Editing a minibinder against an enterococcal dihydrofolate reductase

The target was dihydrofolate reductase from Enterococcus, the enzyme that reduces dihydrofolate to tetrahydrofolate. Its site spanned helices and loops, combining nonpolar residues such as L20, P25, M28, M50 and P56 with basic ones such as K32, K53, R58 and R151.

Target sequence: MLIALWAQDQNGVIGKDGKLPWSLPNDMKFFKEQTTGNAIIMGRKTFESMGEKALPNRVNIVLTSDKDYKADQVLIFHTVEEILHYIEQHEGKYYLIGGTGIFRSMLAYCTDLYRTTIESEFEGDVYFPEELIDRNEWTLTKTIPGIMDERNHYPHIFELFTKK

Starting binder, a 66-residue minibinder: MKKSKFKLTLAQYIYMIFLRAVSIEETLKEIKKAGKITPKNKKELLANLEALNDYIEGFIEFIKDQ

Predicted starting complex, target first:
């Protein structure tokens, strides 16, 4: 089961200067709840933005064309086909977490989309590749309102889609 | 912003520290509900604490280089 998991603002911004432009603990909690006990798939730049440190209690998968790349506590693959072969041999949930290169190369294989929409506008230099999503192919199956409090300052909603 | 020895920016350090702190908070809630530290909880806490230690050391060096 392959799931695209991301957060964006109202305009599709997903990043600025190699990081998220917002701090939203409730989205971080949702991310942990979804991915713990499962697998995450990321590009090398995303892994580098995490200080090259694997997240615990989930399989960490890094896609890079660099055949010499080495890192602790991650599975390194060099092609999408290698990852798809691994998924076929290991049943479970696999989350595409970014960046845009991962979404461009692997979104077509997803059966589910888990989008956090933050109802604000942020400055950004990275956008979710919305052209990859044909709205006629996806059904909104669940919405979860985001919690607003002293730590969560932006209105947000979790939107879960399943491929028709 | 000047990069650290880990090639992180100021904002990336702050974000990763905050992400790990949120994960630790959630794990502590699980421990309270279970009434004990489980092997899974222990693994989660140690991994996040070790990462925090490294980010804090990197952040200190980043600040010293300013």
């Amino acid at each position: 089961m392959l799931i695209a998991l991301w957060a964006q603002d109202q305009n599709g911004v997903i990043g600025k200067d190699g990081k998220l432009p917002w701090s939203l603990p409730n989205d971080m909690k949702f991310f942990k709840e979804q991915t713990t006990g499962n697998a995450i798939i990321m590009g090398r730049k995303t892994f580098e933005s995490m200080g090259e440190k694997a997240l615990p209690n989930r399989v960490n998968i890094v896609l890079t064309s660099d055949k010499d790349y080495k890192a602790d506590q991650v599975l390194i693959f060099h092609t999408v086909e290698e990852i798809l072969h691994y998924i076929e041999q290991h049943e479970g949930k696999y989350y595409l977490i970014g960046g845009t290169g991962i979404f461009r190369s692997m979104l077509a294989y997803c059966t589910d989309l888990y989008r956090t929409t933050i109802e604000s506008e942020f400055e950004g230099d990275v956008y979710f590749p919305e052209e990859l999503i044909d709205r006629n192919e996806w059904t909104l199956t669940k919405t979860i309102p985001g919690i607003m409090d002293e730590r969560n300052h932006y209105p947000h909603i979790f939107e879960l889609f399943t491929k028709k | 912003m000047k990069k650290s020895k880990f090639k992180l920016t100021l904002a990336q350090y702050i974000y990763m520290i905050f992400l790990r702190a949120v994960s630790i908070e959630e794990t502590l809630k699980e421990i309270k509900k279970a009434g004990k530290i489980t092997p899974k909880n222990k693994k989660e806490l140690l991994a996040n604490l070790e990462a925090l230690n490294d980010y804090i050391e990197g952040f200190i060096e980043f600040i010293k280089d300013q």

All structures and binding outcomes were computed, and none was measured. Each mutant was compared with the current lead, initially the starting binder.

The V22P mutant was predicted to engage the target far less strongly than the current lead. Binder V22, in the first helix, had rested against target M28, but the mutant had no reliable placement. Proline lacks a backbone amide hydrogen and probably disturbed the helix.

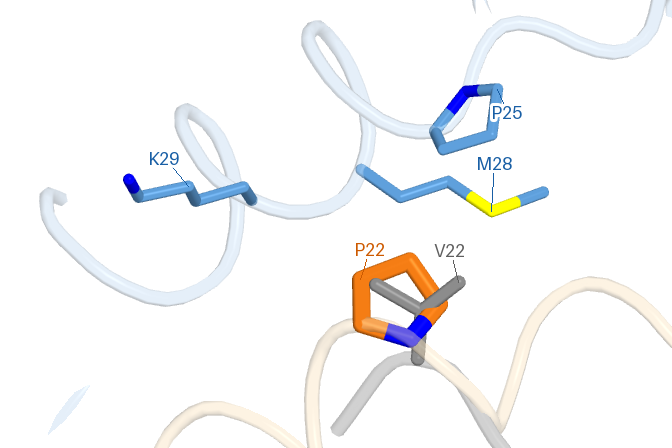
V22P overlaid on the earlier pose near target P25, M28 and K29, with the old side chain gray, the new one orange and target residues blue. Dashes in these pictures mark polar contacts in a single prediction; the text follows the consensus of the predictions, so the two can differ.

With E44F, the computed outcome was a large decline. In the binder's second helix, E44 had formed salt bridges with target K32 and R58, hydrogen-bonded to N57 and touched P56. No convincing complex emerged, perhaps because phenylalanine removed the only acid then paired with R58.

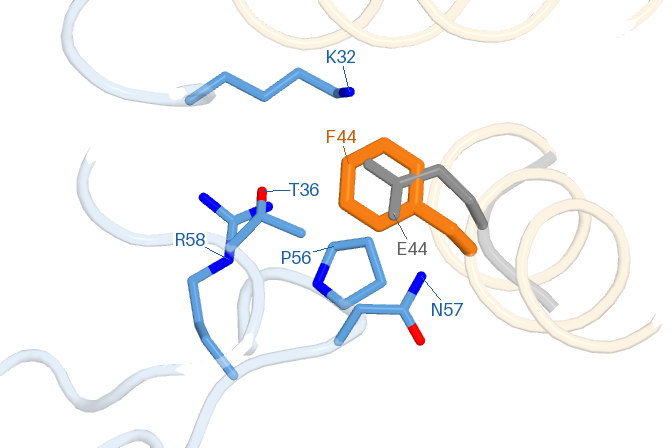
E44F overlaid on the earlier pose near target K32, P56, N57 and R58.

For M16F, the modelled verdict was a severely impaired binder. M16, in the binder's first helix, had packed against target M50. The mutant's position was uncertain, suggesting that a rigid ring could not fit where flexible methionine had.

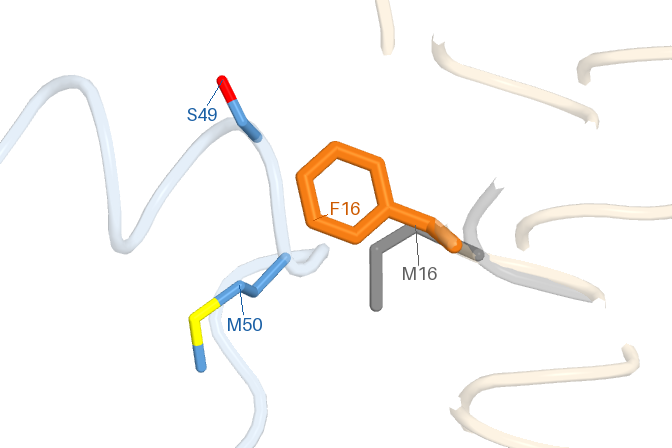
M16F beside target S49 and M50.

Against the current lead, L19A was predicted to give a much poorer binder. L19 had extended from the first helix to target M28. Alanine probably fell short of that nonpolar surface, and no dependable pose remained.

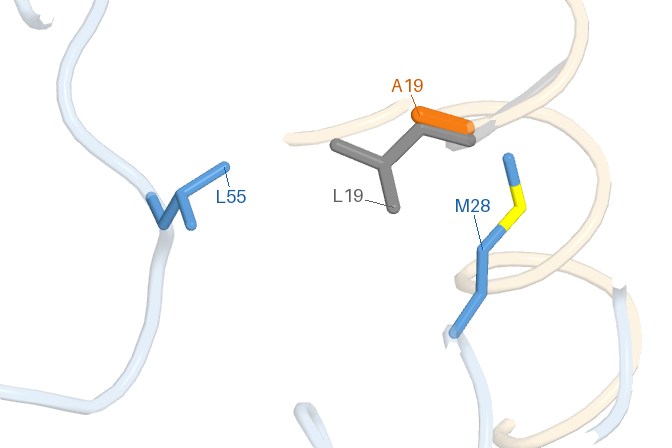
L19A overlaid on the earlier pose near target M28 and L55.

M16S greatly weakened predicted affinity, leaving the binder without a settled placement. Small, polar serine would be a poor partner for target M50, so avoiding a bulky ring was apparently not enough.

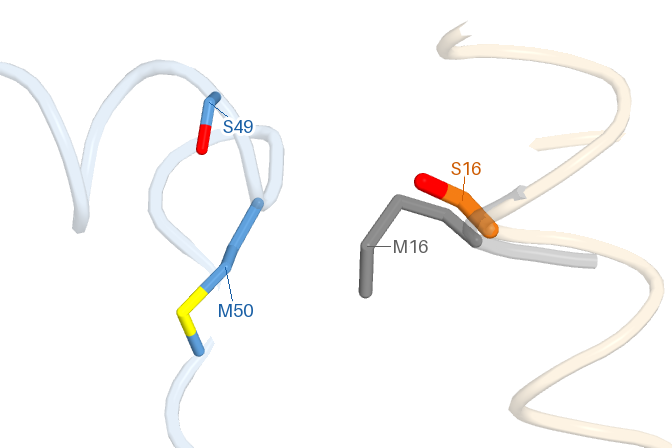
M16S overlaid on the earlier pose near target S49 and M50.

The R20E mutant was expected to engage the target far less strongly. Binder R20, in the first helix, had hydrogen-bonded to the backbone of target A54. No trustworthy pose was found, possibly because a carboxylate was unwelcome beside backbone carbonyls and the nonpolar L55 and P56.

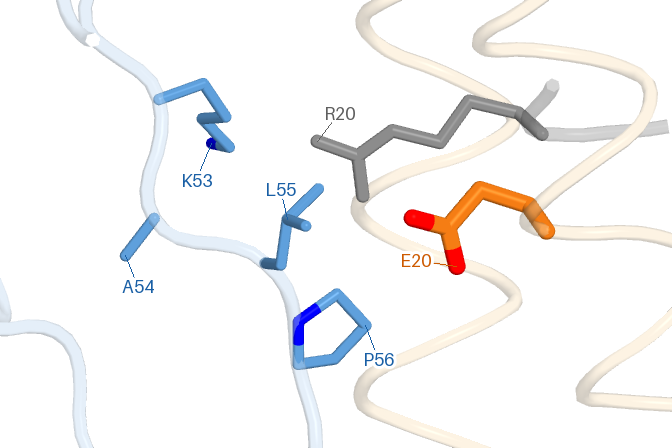
R20E beside target K53, A54, L55 and P56.

The edit K40Q brought essentially no change in computed binding. Binder K40, in the second helix, had only grazed target T36 and N57. Glutamine lay against N57, with a hydrogen bond involving backbone, but this closer contact gave no clear benefit and the edit was not kept.

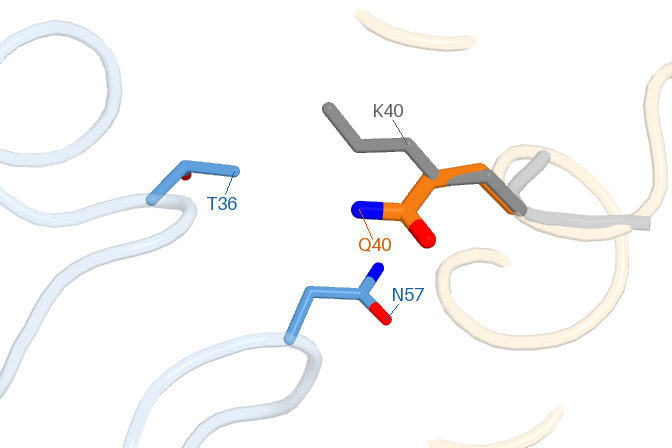
K40Q beside target T36 and N57.

L8A was judged a greatly impaired binder in the prediction. From a loop before the first helix, L8 had covered target S49 and G51. The mutant could not be placed reliably, suggesting that leucine's reach helped anchor this end.

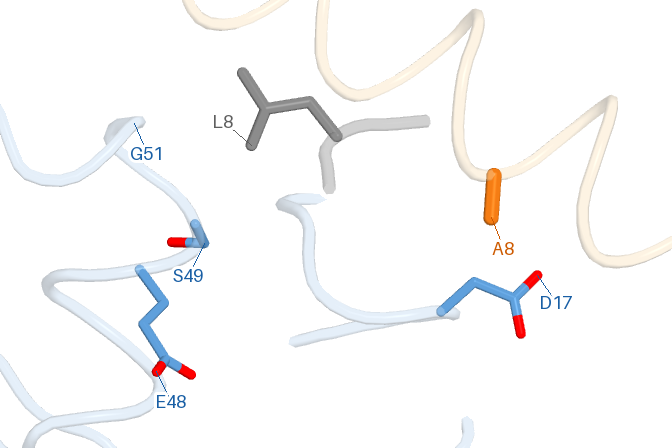
L8A overlaid on the earlier pose near target D17, E48, S49 and G51.

Relative to the current lead, E25L was predicted to leave a far poorer binder. E25, in the first helix, had made a salt bridge with target R151. Leucine cannot supply that charge, a likely reason why no credible complex formed.

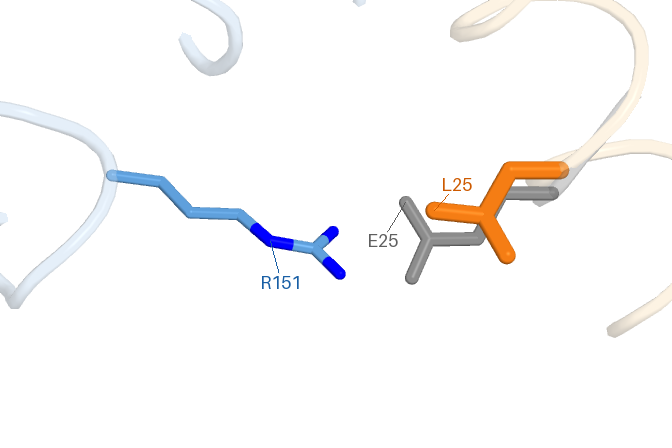
E25L overlaid on the earlier pose near target R151.

A11S left modelled affinity about as it was. At this position in the binder's first helix, both alanine and serine touched target K19. The hydroxyl seemed tolerated but added nothing evident, so alanine stayed.

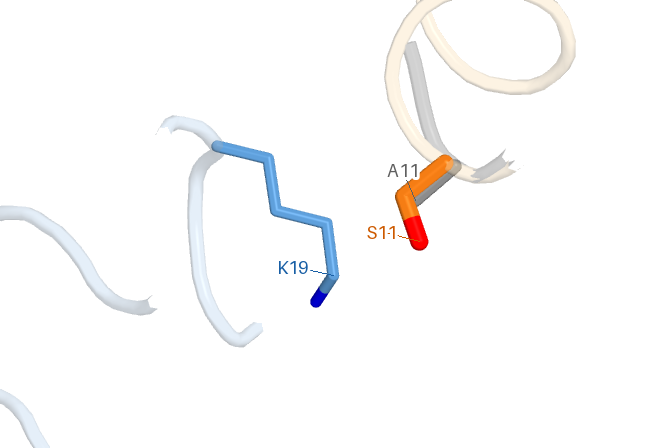
A11S beside target K19.

The E26R mutant was computed to engage the target much more weakly. Binder E26, in the first helix, had lain against target K29 and K32. Arginine would put positive charge between these lysines, and repulsion may explain the lack of a dependable pose.

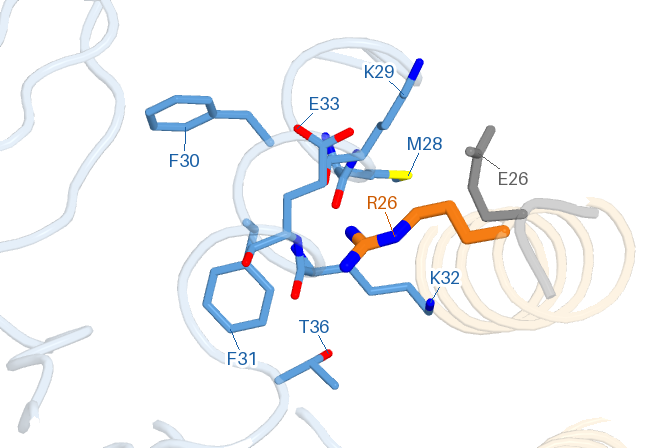
E26R overlaid on the earlier pose near target K29, K32 and E33.

With M16W, the predicted outcome was a steep decline, with no well-defined placement. Tryptophan probably crowded target M50. Taken with the phenylalanine and serine mutants, this suggested a need for a flexible nonpolar chain of moderate size.

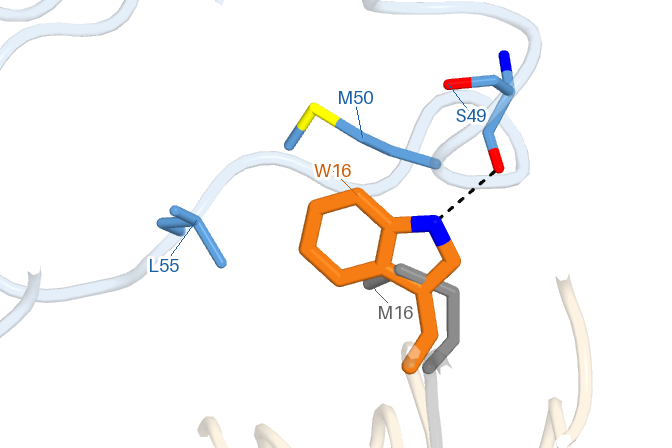
M16W beside target S49, M50 and L55.

The computed verdict on N48V was a heavily impaired binder. N48, in the binder's second helix, had only brushed target P56, so its contacts did not explain why the pose became unreliable. Valine's low helix propensity or lack of polarity may have contributed.

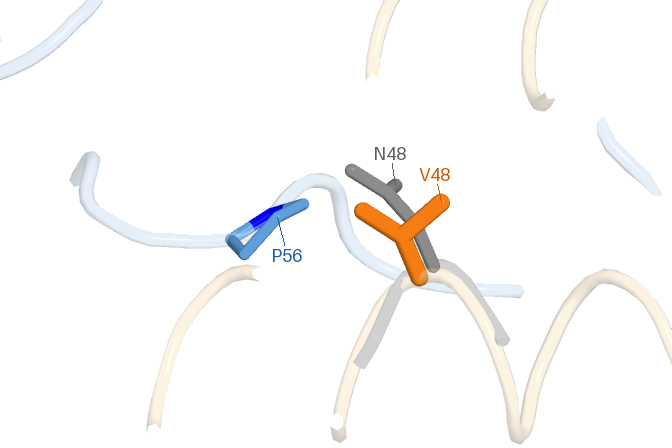
N48V overlaid on the earlier pose near target P56.

Against the current lead, N48E was predicted to give a far better binder. Where asparagine had scarcely reached the target, glutamate packed against P56 and formed a salt bridge with R58. An acid plausibly suited this basic patch in a way that neither asparagine nor valine could.

The surrounding interface also shifted. Binder L8 gained contact with target M50, and binder R20 met P56 while coming close to the like charge of R58. Binder E44 gave up its salt bridge with K32, its packing against P56 and its hydrogen bond to N57. This mutant became the current lead.

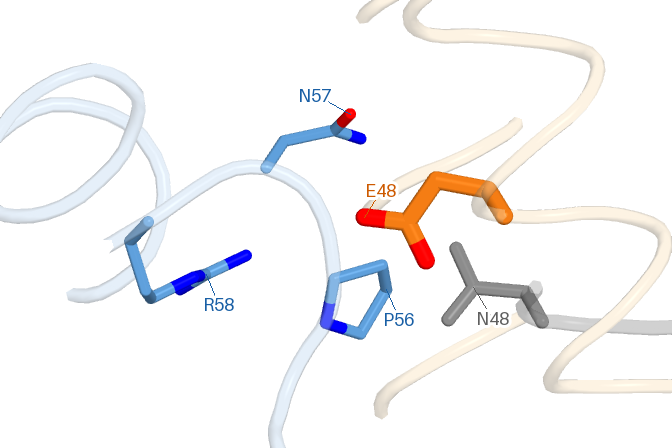
N48E beside target P56, N57 and R58.

Y15F, made on that new lead, sharply weakened predicted affinity and yielded no reliable pose. Y15, in the binder's first helix, had packed against target L20 and M28. Phenylalanine keeps the ring, and the hydroxyl had no identified partner, so the contacts left this result unexplained.

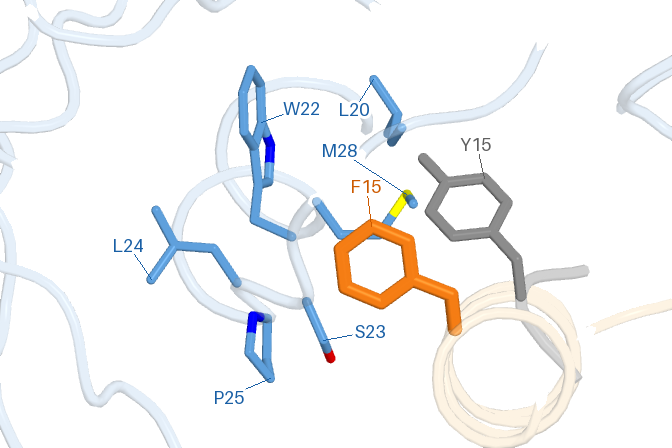
Y15F among target L20, W22, S23, P25 and M28.

The R20I mutant was predicted to engage the target more strongly than the current lead. Isoleucine preserved the binder's contact with target P56 while removing the positive charge near R58. Relief of that repulsion probably helped, and together with R20E the result suggested a preference for an uncharged, nonpolar side chain.

Meanwhile, binder E48 left P56 and switched its salt bridge from target R58 to K32, and binder S23 gained a hydrogen bond with K32 involving backbone. The edit joined N48E in the current lead.

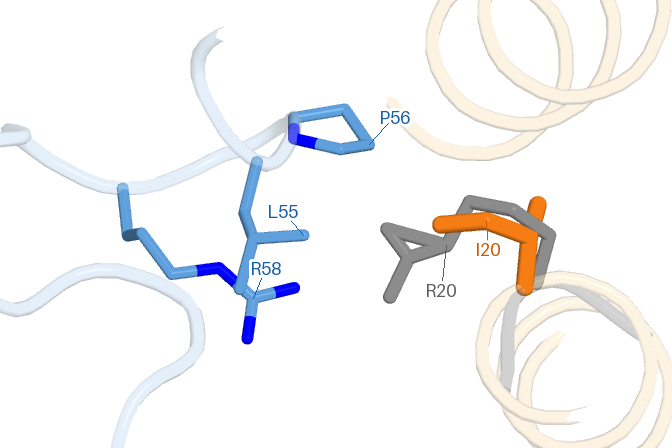
R20I beside target L55, P56 and R58.

With V22F, the modelled outcome was a decline. Phenylalanine reached target P25 and K29 as well as the M28 that valine had touched. Binder S23 gained a hydrogen bond to target K32, and binder E26 moved away from the like-charged E33. However, binder F18 lost contact with target M28, and the binder's own K29 approached target R151. The ring may thus have displaced useful packing and introduced repulsion, and valine was retained.

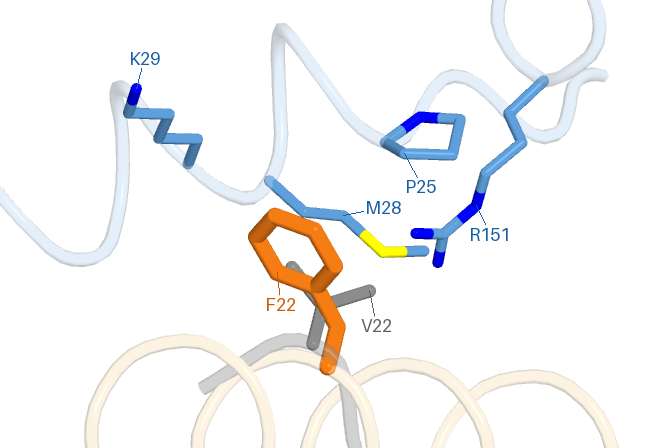
V22F beside target P25, M28, K29 and R151.

The best design overall was R20I/N48E, which had a confidently modelled interface and was predicted to bind far better than the starting binder.

Final sequence: MKKSKFKLTLAQYIYMIFLIAVSIEETLKEIKKAGKITPKNKKELLAELEALNDYIEGFIEFIKDQ

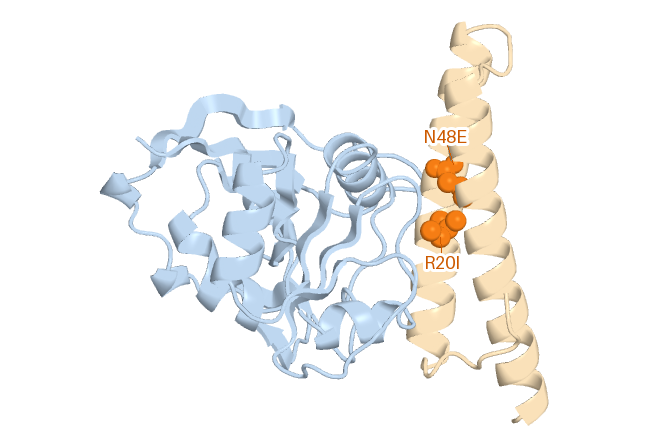
The final complex, with the target pale blue, the binder pale orange and the side chains changed from the start as orange spheres.

The predictions favored a closely fitted nonpolar face on and just before the binder's first helix. This meant leucine at position 8 against target S49, M50 and G51, tyrosine at 15 against L20 and M28, methionine at 16 against M50, and isoleucine at 20 against P56. Binder F18, L19 and V22 gathered around target M28. Binder Q12 and Y55 added hydrogen bonds to the target backbone and D54 paired with target K53, though these positions were never edited.

Around that face, the predictions favored acids facing the target's basic residues: binder E25 by R151, E26 by K29 and K32, and E44 and E48 along the patch formed by K32, N57 and R58. Binder positions 11 and 40 each tolerated a neutral polar replacement. The predictions disfavored shortening L8 or L19, removing the Y15 hydroxyl, placing rings or serine at 16, proline or phenylalanine at 22, charge at 20, arginine at 26, and nonpolar residues at 25, 44 or 48.